# Design review: a minibinder for cytochrome c551

The target was cytochrome c551 from Betaproteobacteria.

Target sequence: MIKYLLPLFLICTPLAFAEDGAKVAAKYNCLGCHAIDTKIVGPAYKEVAAKYRGQKDAEAMLMKEVRSGLPGGKWGKIPMPAQQIEEKDLKIIVRWVLSH

Starting binder sequence: GIEEEIEREIQEAFERALKEDFTNEEKGQYLHTAFWSVMQRHKGNKSPEVVRILKRLARKKMGEMAREMGDEKVFEKEANRALRLIMRIFLNQ

The predicted pose of the binder on its target:
């Protein structure tokens, strides 16, 4: 009887929130300059996540930087343009970026 | 009109890329960023004319850059990247 309860418990861990982040990033065309694993123009998202792993202020700092844009120097010479992204969507994107 | 506006913006980015202390790869990335910015600004415009202008300019300006720098492979890659981006932004692919 108890043997059939364990599979249901393991099914409850899907990563639905990761899909939401990718969809919101696509809405703003972020993947035109970024990929998860490799550099296109901007850094790979895995590289960003690794740099800020364990930093408590990373989310707020990245939200500010994405909104204001980056003139170059931090990740390379090519500027990142300022992004007009709704605050709710920006938080979803940045959390998704940092989850890699 | 809209064609002249887009051409002027891309031409300005092309000229700036040549003036900066960039590698050939960085010049391509800079021009790609300019195309992305134009596309992002016009993404609500469903006119097939915008798509035709952007495709023509992507091929033309990447070809001009390749001749200036003698590096056709890098700029062929960037032209193909720009064309794929046009399809994603304007054609939902």
């Amino acid at each position: 009887m108890i043997k059939y309860l364990l599979p249901l418990f393991l099914i409850c861990t899907p990563l639905a929130f990761a899909e939401d982040g990718a969809k919101v990033a696509a809405k703003y065309n972020c993947l035109g300059c970024h990929a998860i694993d490799t550099k296109i123009v901007g850094p790979a998202y895995k590289e960003v996540a690794a740099k800020y792993r364990g930093q408590k202020d990373a989310e707020a700092m990245l939200m500010k930087e994405v909104r204001s844009g980056l003139p170059g120097g931090k990740w390379g010479k090519i500027p990142m343009p300022a992004q007009q992204i709704e605050e709710k969507d920006l938080k979803i994107i940045v959390r998704w970026v940092l989850s890699h | 009109g809209i064609e002249e506006e887009i051409e002027r913006e891309i031409q300005e980015a092309f000229e700036r890329a040549l003036k900066e202390d960039f590698t050939n790869e960085e010049k391509g990335q800079y021009l790609h960023t300019a195309f992305w910015s134009v596309m992002q600004r016009h993404k609500g415009n469903k006119s097939p004319e915008v798509v035709r202008i952007l495709k023509r300019l992507a091929r033309k300006k990447m070809g001009e850059m390749a001749r200036e720098m003698g590096d056709e492979k890098v700029f062929e890659k960037e032209a193909n990247r720009a064309l794929r981006l046009i399809m994603r932004i304007f054609l939902n692919q």

All structures and binding outcomes here were computed, and none was measured experimentally.

## 1. E4Q+W36F

E4Q+W36F was predicted to impair binding relative to the starting design. On binder helix 2, W36 had hydrogen-bonded to the backbone of target N29 and lain against target N29, G32 and C33. Phenylalanine, smaller and lacking the indole NH, kept only the packing against N29. That probably explained the decline, since position 4 on binder helix 1 made no lasting target contact in either form.

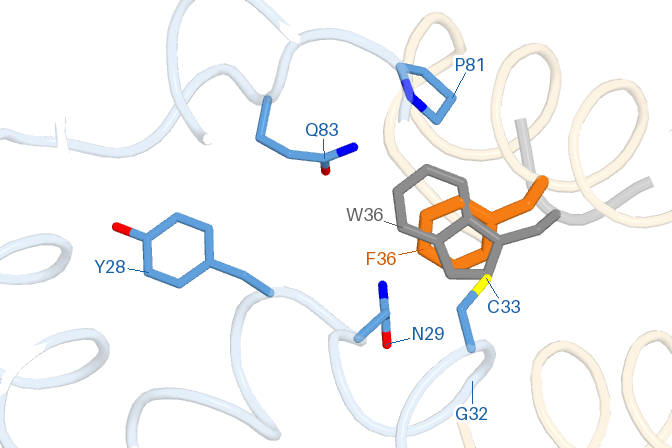
W36F near target N29, G32 and C33, with the old side chain gray, the new one orange and target residues blue. In every panel, a dashed line is a polar contact in that particular model; the text counts only contacts that most of the models share.

## 2. D21W+Q40M

The calculation's verdict on D21W+Q40M was strongly unfavorable. Binder loop residue D21 had made a backbone hydrogen bond with target K77, while Q40 on helix 2 had hydrogen-bonded to target N29 and the backbone of target Y28. Methionine cannot replace glutamine's amide bonding, but the variant could not be placed reliably, so neither mutation could be singled out.

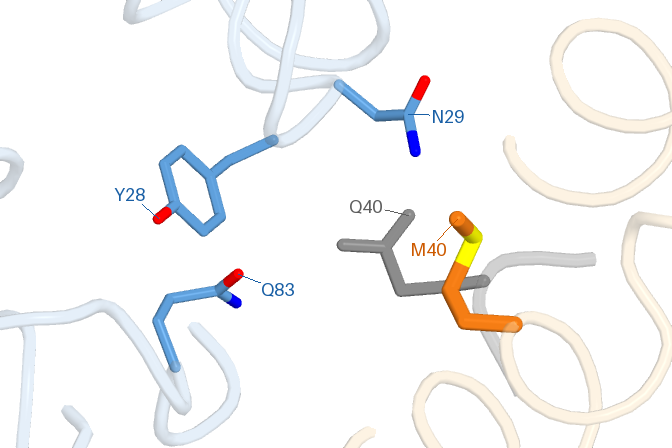
Q40M beside target Y28, N29 and Q83.

## 3. F22W+K43Q

F22W+K43Q left predicted affinity about the same and was not kept. In the binder's loops, W22 covered target K77 and I78 as F22 had, and Q43 hydrogen-bonded to target N29, which K43 had only grazed. Binder W36 gained contact with target P81, but target K77 lost its hydrogen bond to binder D21 and its salt bridge to binder E26. Gains and losses may have cancelled.

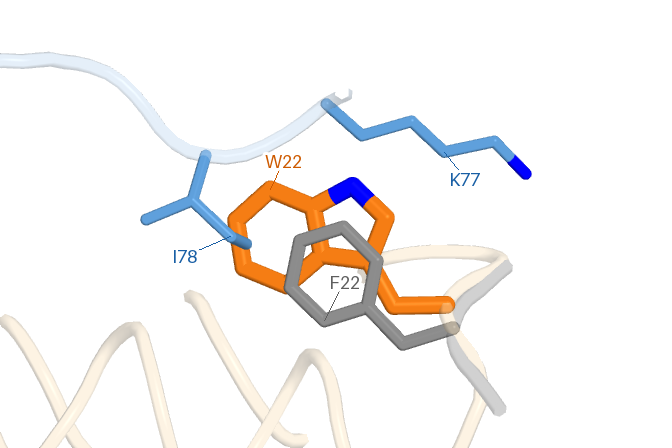
F22W with target K77 and I78.

## 4. Q29Y+Q40H

Q29Y+Q40H, both on helix 2, gave a far poorer predicted binder. Binder Q29 had hydrogen-bonded to the backbone of target I40 and touched target V41, while binder Q40 had bonded to target Y28 and N29. Rigid rings may have been unable to reproduce the reach of these flexible amides, although no dependable model of the complex emerged to show it.

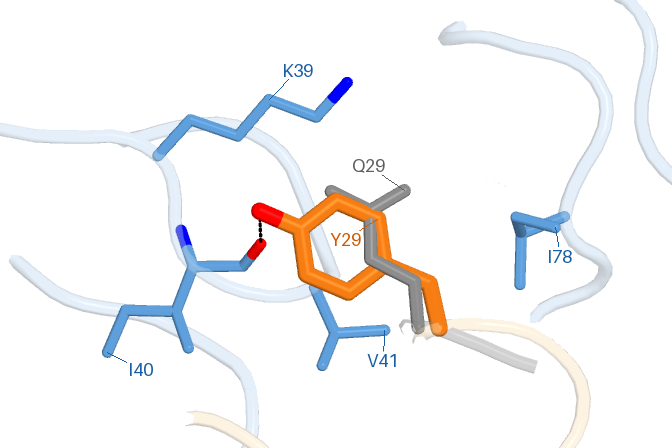
Q29Y near target K39, I40, V41 and I78.

## 5. E26D+Q29S

With E26D+Q29S, predicted affinity was lower. Both mutations shortened side chains on binder helix 2. D26 kept its negative charge but lost the salt bridge to target K77, resting against target I78 instead. S29 touched target V41 and I78 but no longer bonded to the backbone of target I40. These polar contacts appeared to need length as well as suitable chemistry.

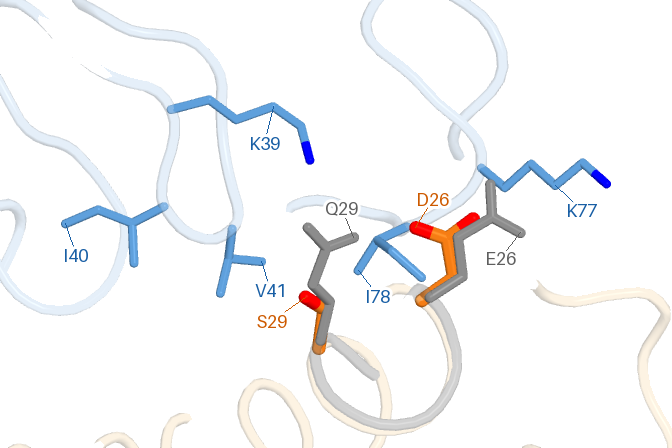
Q29S and E26D with target I40, V41, K77 and I78.

## 6. W36M+Q40M

W36M+Q40M was expected to hurt binding. Both methionines stayed in touch with the target, binder M36 against target N29 and G32, and binder M40 against target N29. However, the hydrogen bonds to target Y28 and N29 disappeared, along with the contact between position 36 and target C33. Nonpolar packing alone seemed a poor substitute where the target offered polar partners.

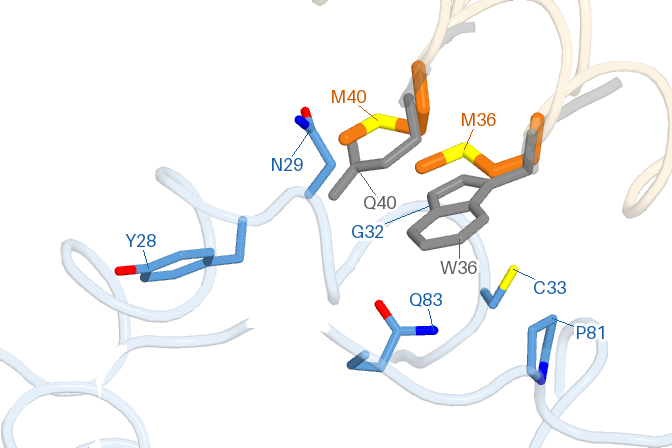
W36M and Q40M near target Y28, N29, G32 and C33.

## 7. H32Y+T33V

H32Y+T33V made little difference to predicted binding, so the starting sequence remained the best design so far. On binder helix 2, Y32 preserved histidine's hydrogen bond to the backbone of target G32 and its contact with target V41. V33, similar in shape to threonine, still met target P81. Binder E26 added a contact with target I78, without evident benefit.

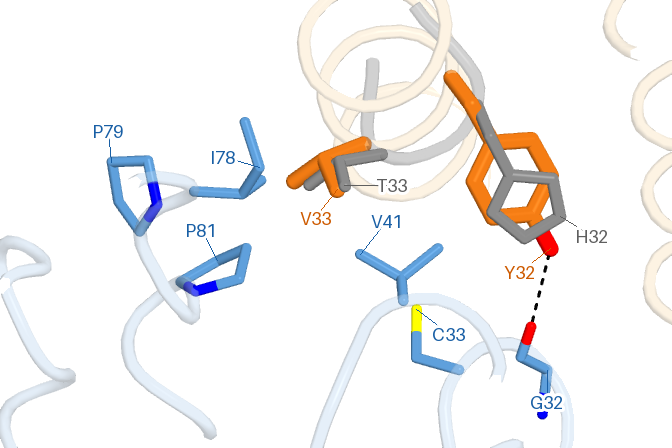
H32Y and T33V with target G32, V41 and P81.

## 8. Y30W+W36L

Y30W+W36L was strongly disfavored by the calculation. Y30 on binder helix 2 had rested against target I78, and tryptophan made that side chain bulkier. Leucine removed the broad ring and hydrogen-bond donor that binder W36 had presented to target N29. Either could have disturbed the fit, but the binding geometry was too uncertain to tell.

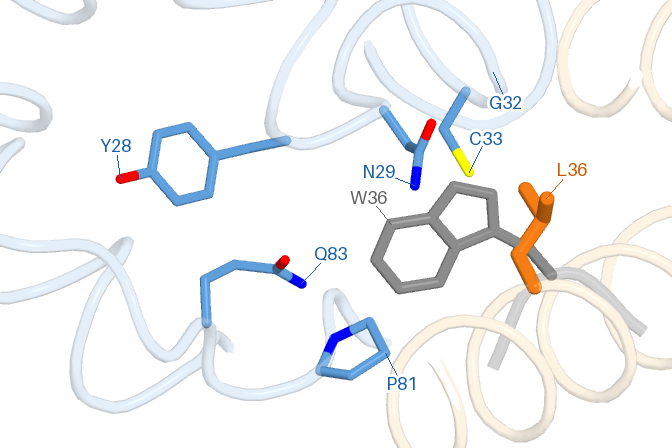
W36L near target N29, G32 and C33.

## 9. D21K+Y30N

For D21K+Y30N, predicted affinity was far lower. D21K reversed a binder charge near the positive target K77, while Y30N removed the binder ring that had covered target I78. Repulsion and lost hydrophobic contact were both plausible causes, with no reliable bound arrangement to distinguish them.

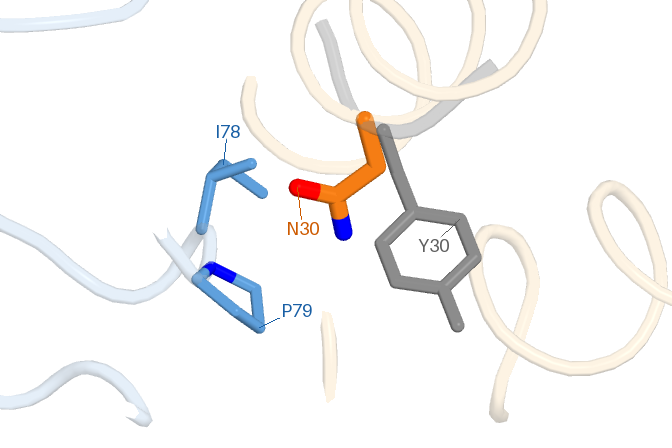
Y30N near target I78 and P79, with the variant laid onto the earlier design's pose.

## 10. T33V+R88K

T33V+R88K was predicted to improve binding and became the best design so far. Binder V33 kept the contact with target P81, offering a methyl in place of a hydroxyl, which may suit proline's nonpolar ring. On binder helix 4, R88 had brushed target L31 and G32, whereas K88 made no persistent contact. Binder E26 again reached target I78. Because T33V had brought no gain alongside H32Y, the contacts did not clearly explain the improvement. Both mutations were carried forward.

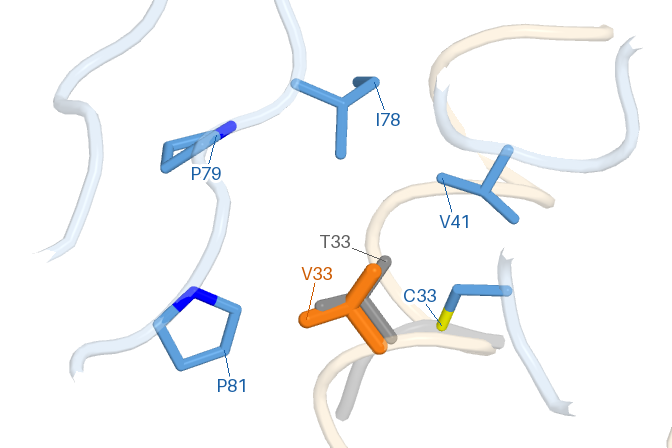
T33V among target V41, I78, P79 and P81.

## 11. Y30R+I89V

Adding Y30R+I89V produced a much poorer predicted binder. In the best design so far, binder Y30 lay against target I78 and P79, and I89 on helix 4 touched target N29. Arginine brought charge to a nonpolar patch, and valine shortened the helix 4 side chain. Either may have contributed, as the variant had no trustworthy placement on the target.

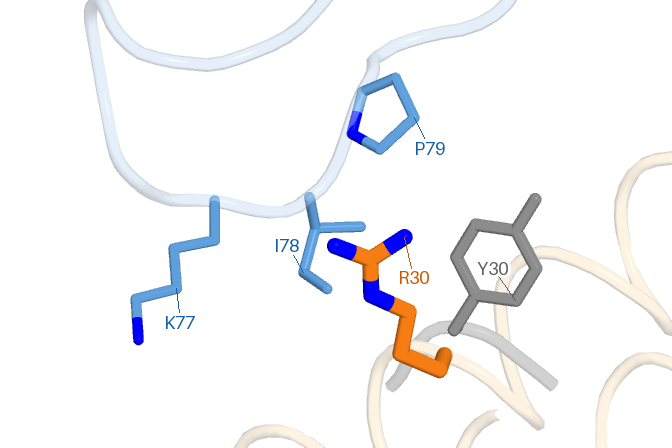
Y30R beside target K77, I78 and P79.

## 12. F22K+M39I

F22K+M39I was disfavored by the calculation. Binder F22 had covered target K77 and I78, but K22 held no regular contact, perhaps because lysine lacks a flat hydrophobic face and shares the charge of K77. Position 39 on binder helix 2 did not engage the target consistently before or after, making F22K the likelier cause.

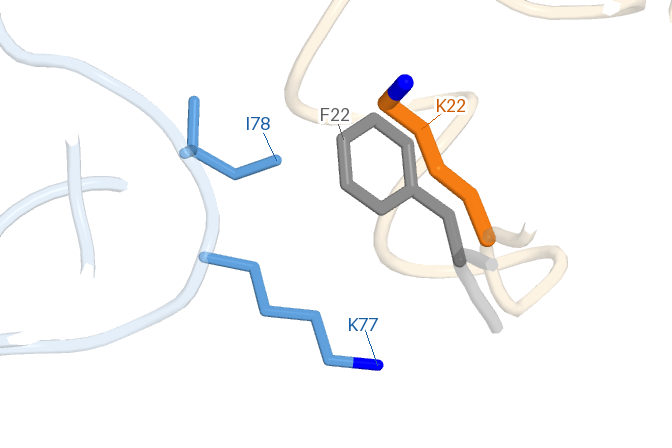
F22K with target K77 and I78.

## 13. D21R+F22W

With D21R+F22W, predicted binding was essentially unchanged, and the pair was not adopted. Binder W22 again preserved the packing against target K77 and I78. R21 only skimmed target K77, losing the backbone hydrogen bond, and binder L85 lost contact with target G32. That bond therefore seemed dispensable, and a positive charge at position 21 tolerable, at least beside W22.

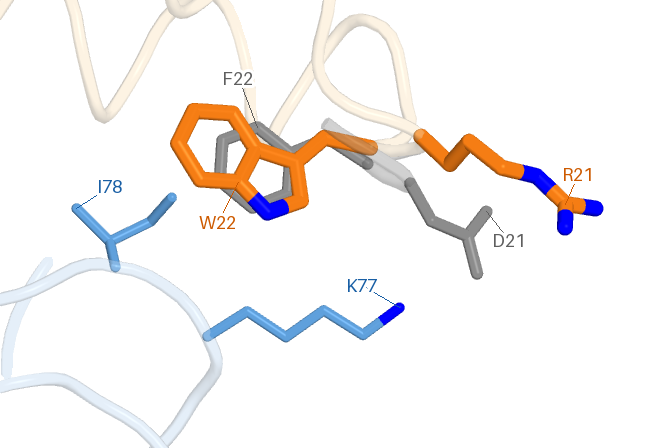
F22W and D21R near target K77 and I78.

## 14. S37E+E78F

S37E+E78F was expected to help binding, and both mutations joined T33V+R88K in the best design so far. On binder helix 2, the longer E37 settled against target P81, which serine had scarcely reached. On binder helix 4, F78 lightly touched target I40, where glutamate had made no lasting contact. Binder V33 gained target V41, while binder E26 lost target I78 and binder Q40 lost its bond to the target Y28 backbone. Added packing may have outweighed these losses, but neither mutation was tested alone.

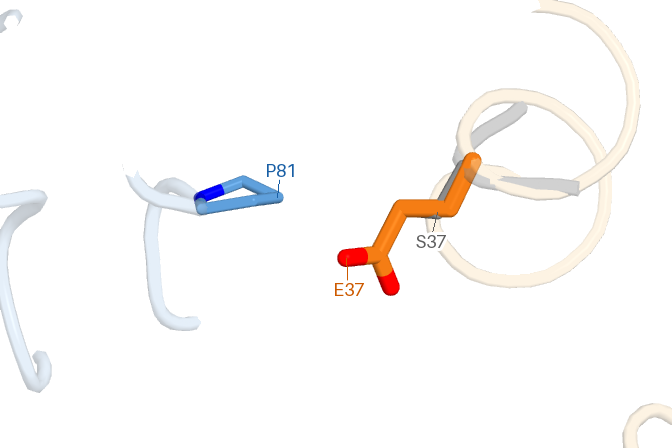
S37E beside target P81.

## 15. W36Y+I89E

W36Y+I89E was predicted to impair binding severely. Binder Y36 retained broad packing and hydrogen-bonded to target Q83, but lost tryptophan's bond to the target N29 backbone. Binder E89 exchanged packing for a hydrogen bond to target N29. Binder V33, Q40 and L85 also lost their packing against target V41, N29 and G32, respectively. The new hydrogen bonds apparently could not offset a looser fit or the possible cost of partly burying a charge.

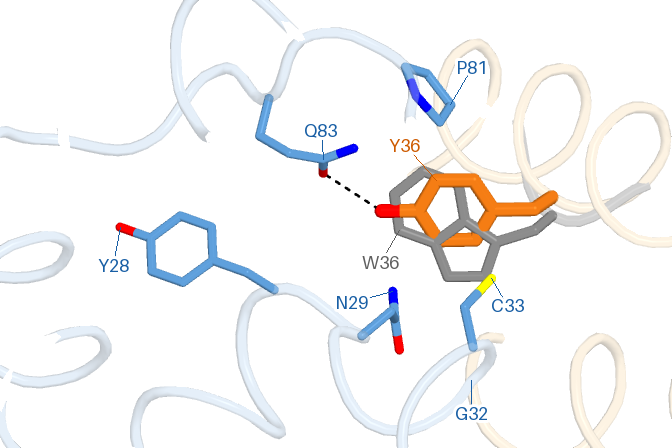
W36Y among target N29, C33, P81 and Q83.

## 16. E15D+H32Y

E15D+H32Y was neither favored nor disfavored by the calculation and was not retained. Position 15 on binder helix 1 had no stable target contact in either form. Binder Y32 again kept the bond to the target G32 backbone and the contact with target V41. Extra packing, of Y32 against target G32 and binder Q29 against target I78, brought no clear advantage.

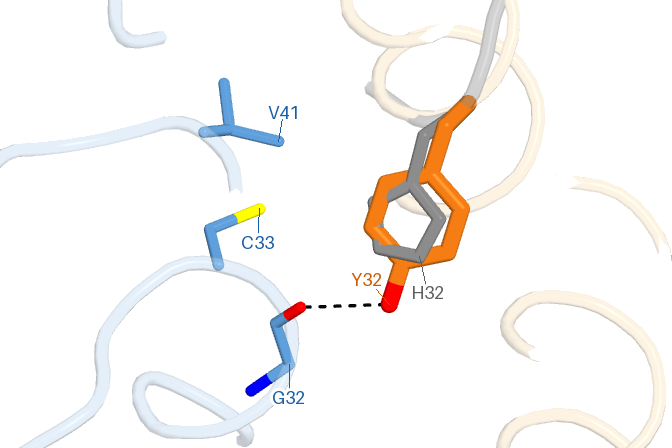
H32Y with target G32, C33 and V41.

## 17. E37D+Q40S

After E37D+Q40S, predicted affinity was much lower. Binder D37 still met target P81, but S40 lost both the hydrogen bond and the packing that glutamine had made with target N29. Binder V33 also lost target V41, while binder Q29 gained target I78. Serine's short reach was the more obvious explanation, though E37D may have contributed.

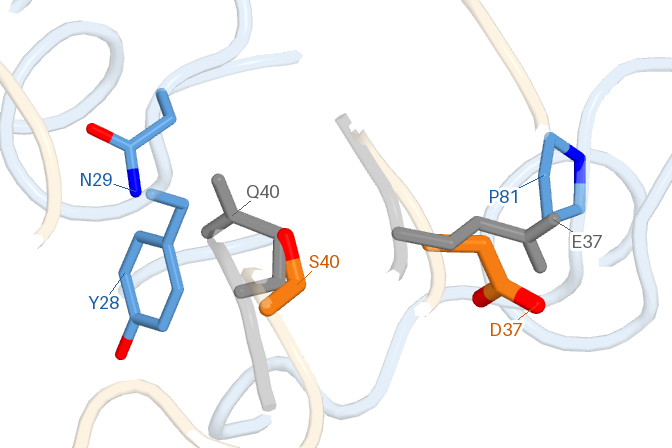
Q40S and E37D near target Y28, N29 and P81.

## The final design

The best design overall was variant 14, carrying T33V+S37E+E78F+R88K. It was a far better predicted binder than the starting design, and its interface was modelled with confidence.

Final binder sequence: GIEEEIEREIQEAFERALKEDFTNEEKGQYLHVAFWEVMQRHKGNKSPEVVRILKRLARKKMGEMAREMGDEKVFEKFANRALRLIMKIFLNQ

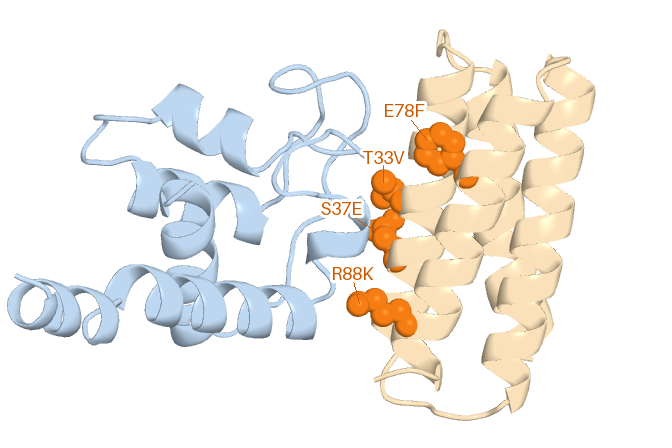
The whole final complex, with the target pale blue, the binder pale orange and side chains that differ from the start as orange spheres.

## What this target wants from a binder

The predictions favored an interface carried by binder helix 2, with side chains that hydrogen-bonded to the target backbone: Q29 to target I40, H32 to target G32 and W36 to target N29. Tyrosine appeared to serve about as well as histidine at position 32. Long polar side chains were also preferred at binder Q40, which bonded to target N29, and E26, which formed a salt bridge with target K77. Every variant that replaced E26, Q29, W36 or Q40 fared worse, although mutations always came in pairs, so individual roles remained inferences.

Around those bonds, the calculation favored close packing: an aromatic ring at binder position 22 against target K77 and I78, Y30 against target I78, and V33 and E37 against target P81. Binder helix 4 added support, with R81, L85 and I89 meeting target I40, G32 and N29, respectively. Both predicted gains came from changing a small helix 2 residue facing target P81 together with a peripheral helix 4 residue, leaving the main hydrogen-bonding side chains in place.

The predictions argued against shortening the long polar side chains, swapping the glutamines at binder positions 29 and 40 for rings, replacing W36 or Y30 even with another aromatic, and putting charge at binder positions 22, 30 or 89. A new hydrogen bond offered no predicted advantage in the variants where established contacts were lost alongside it.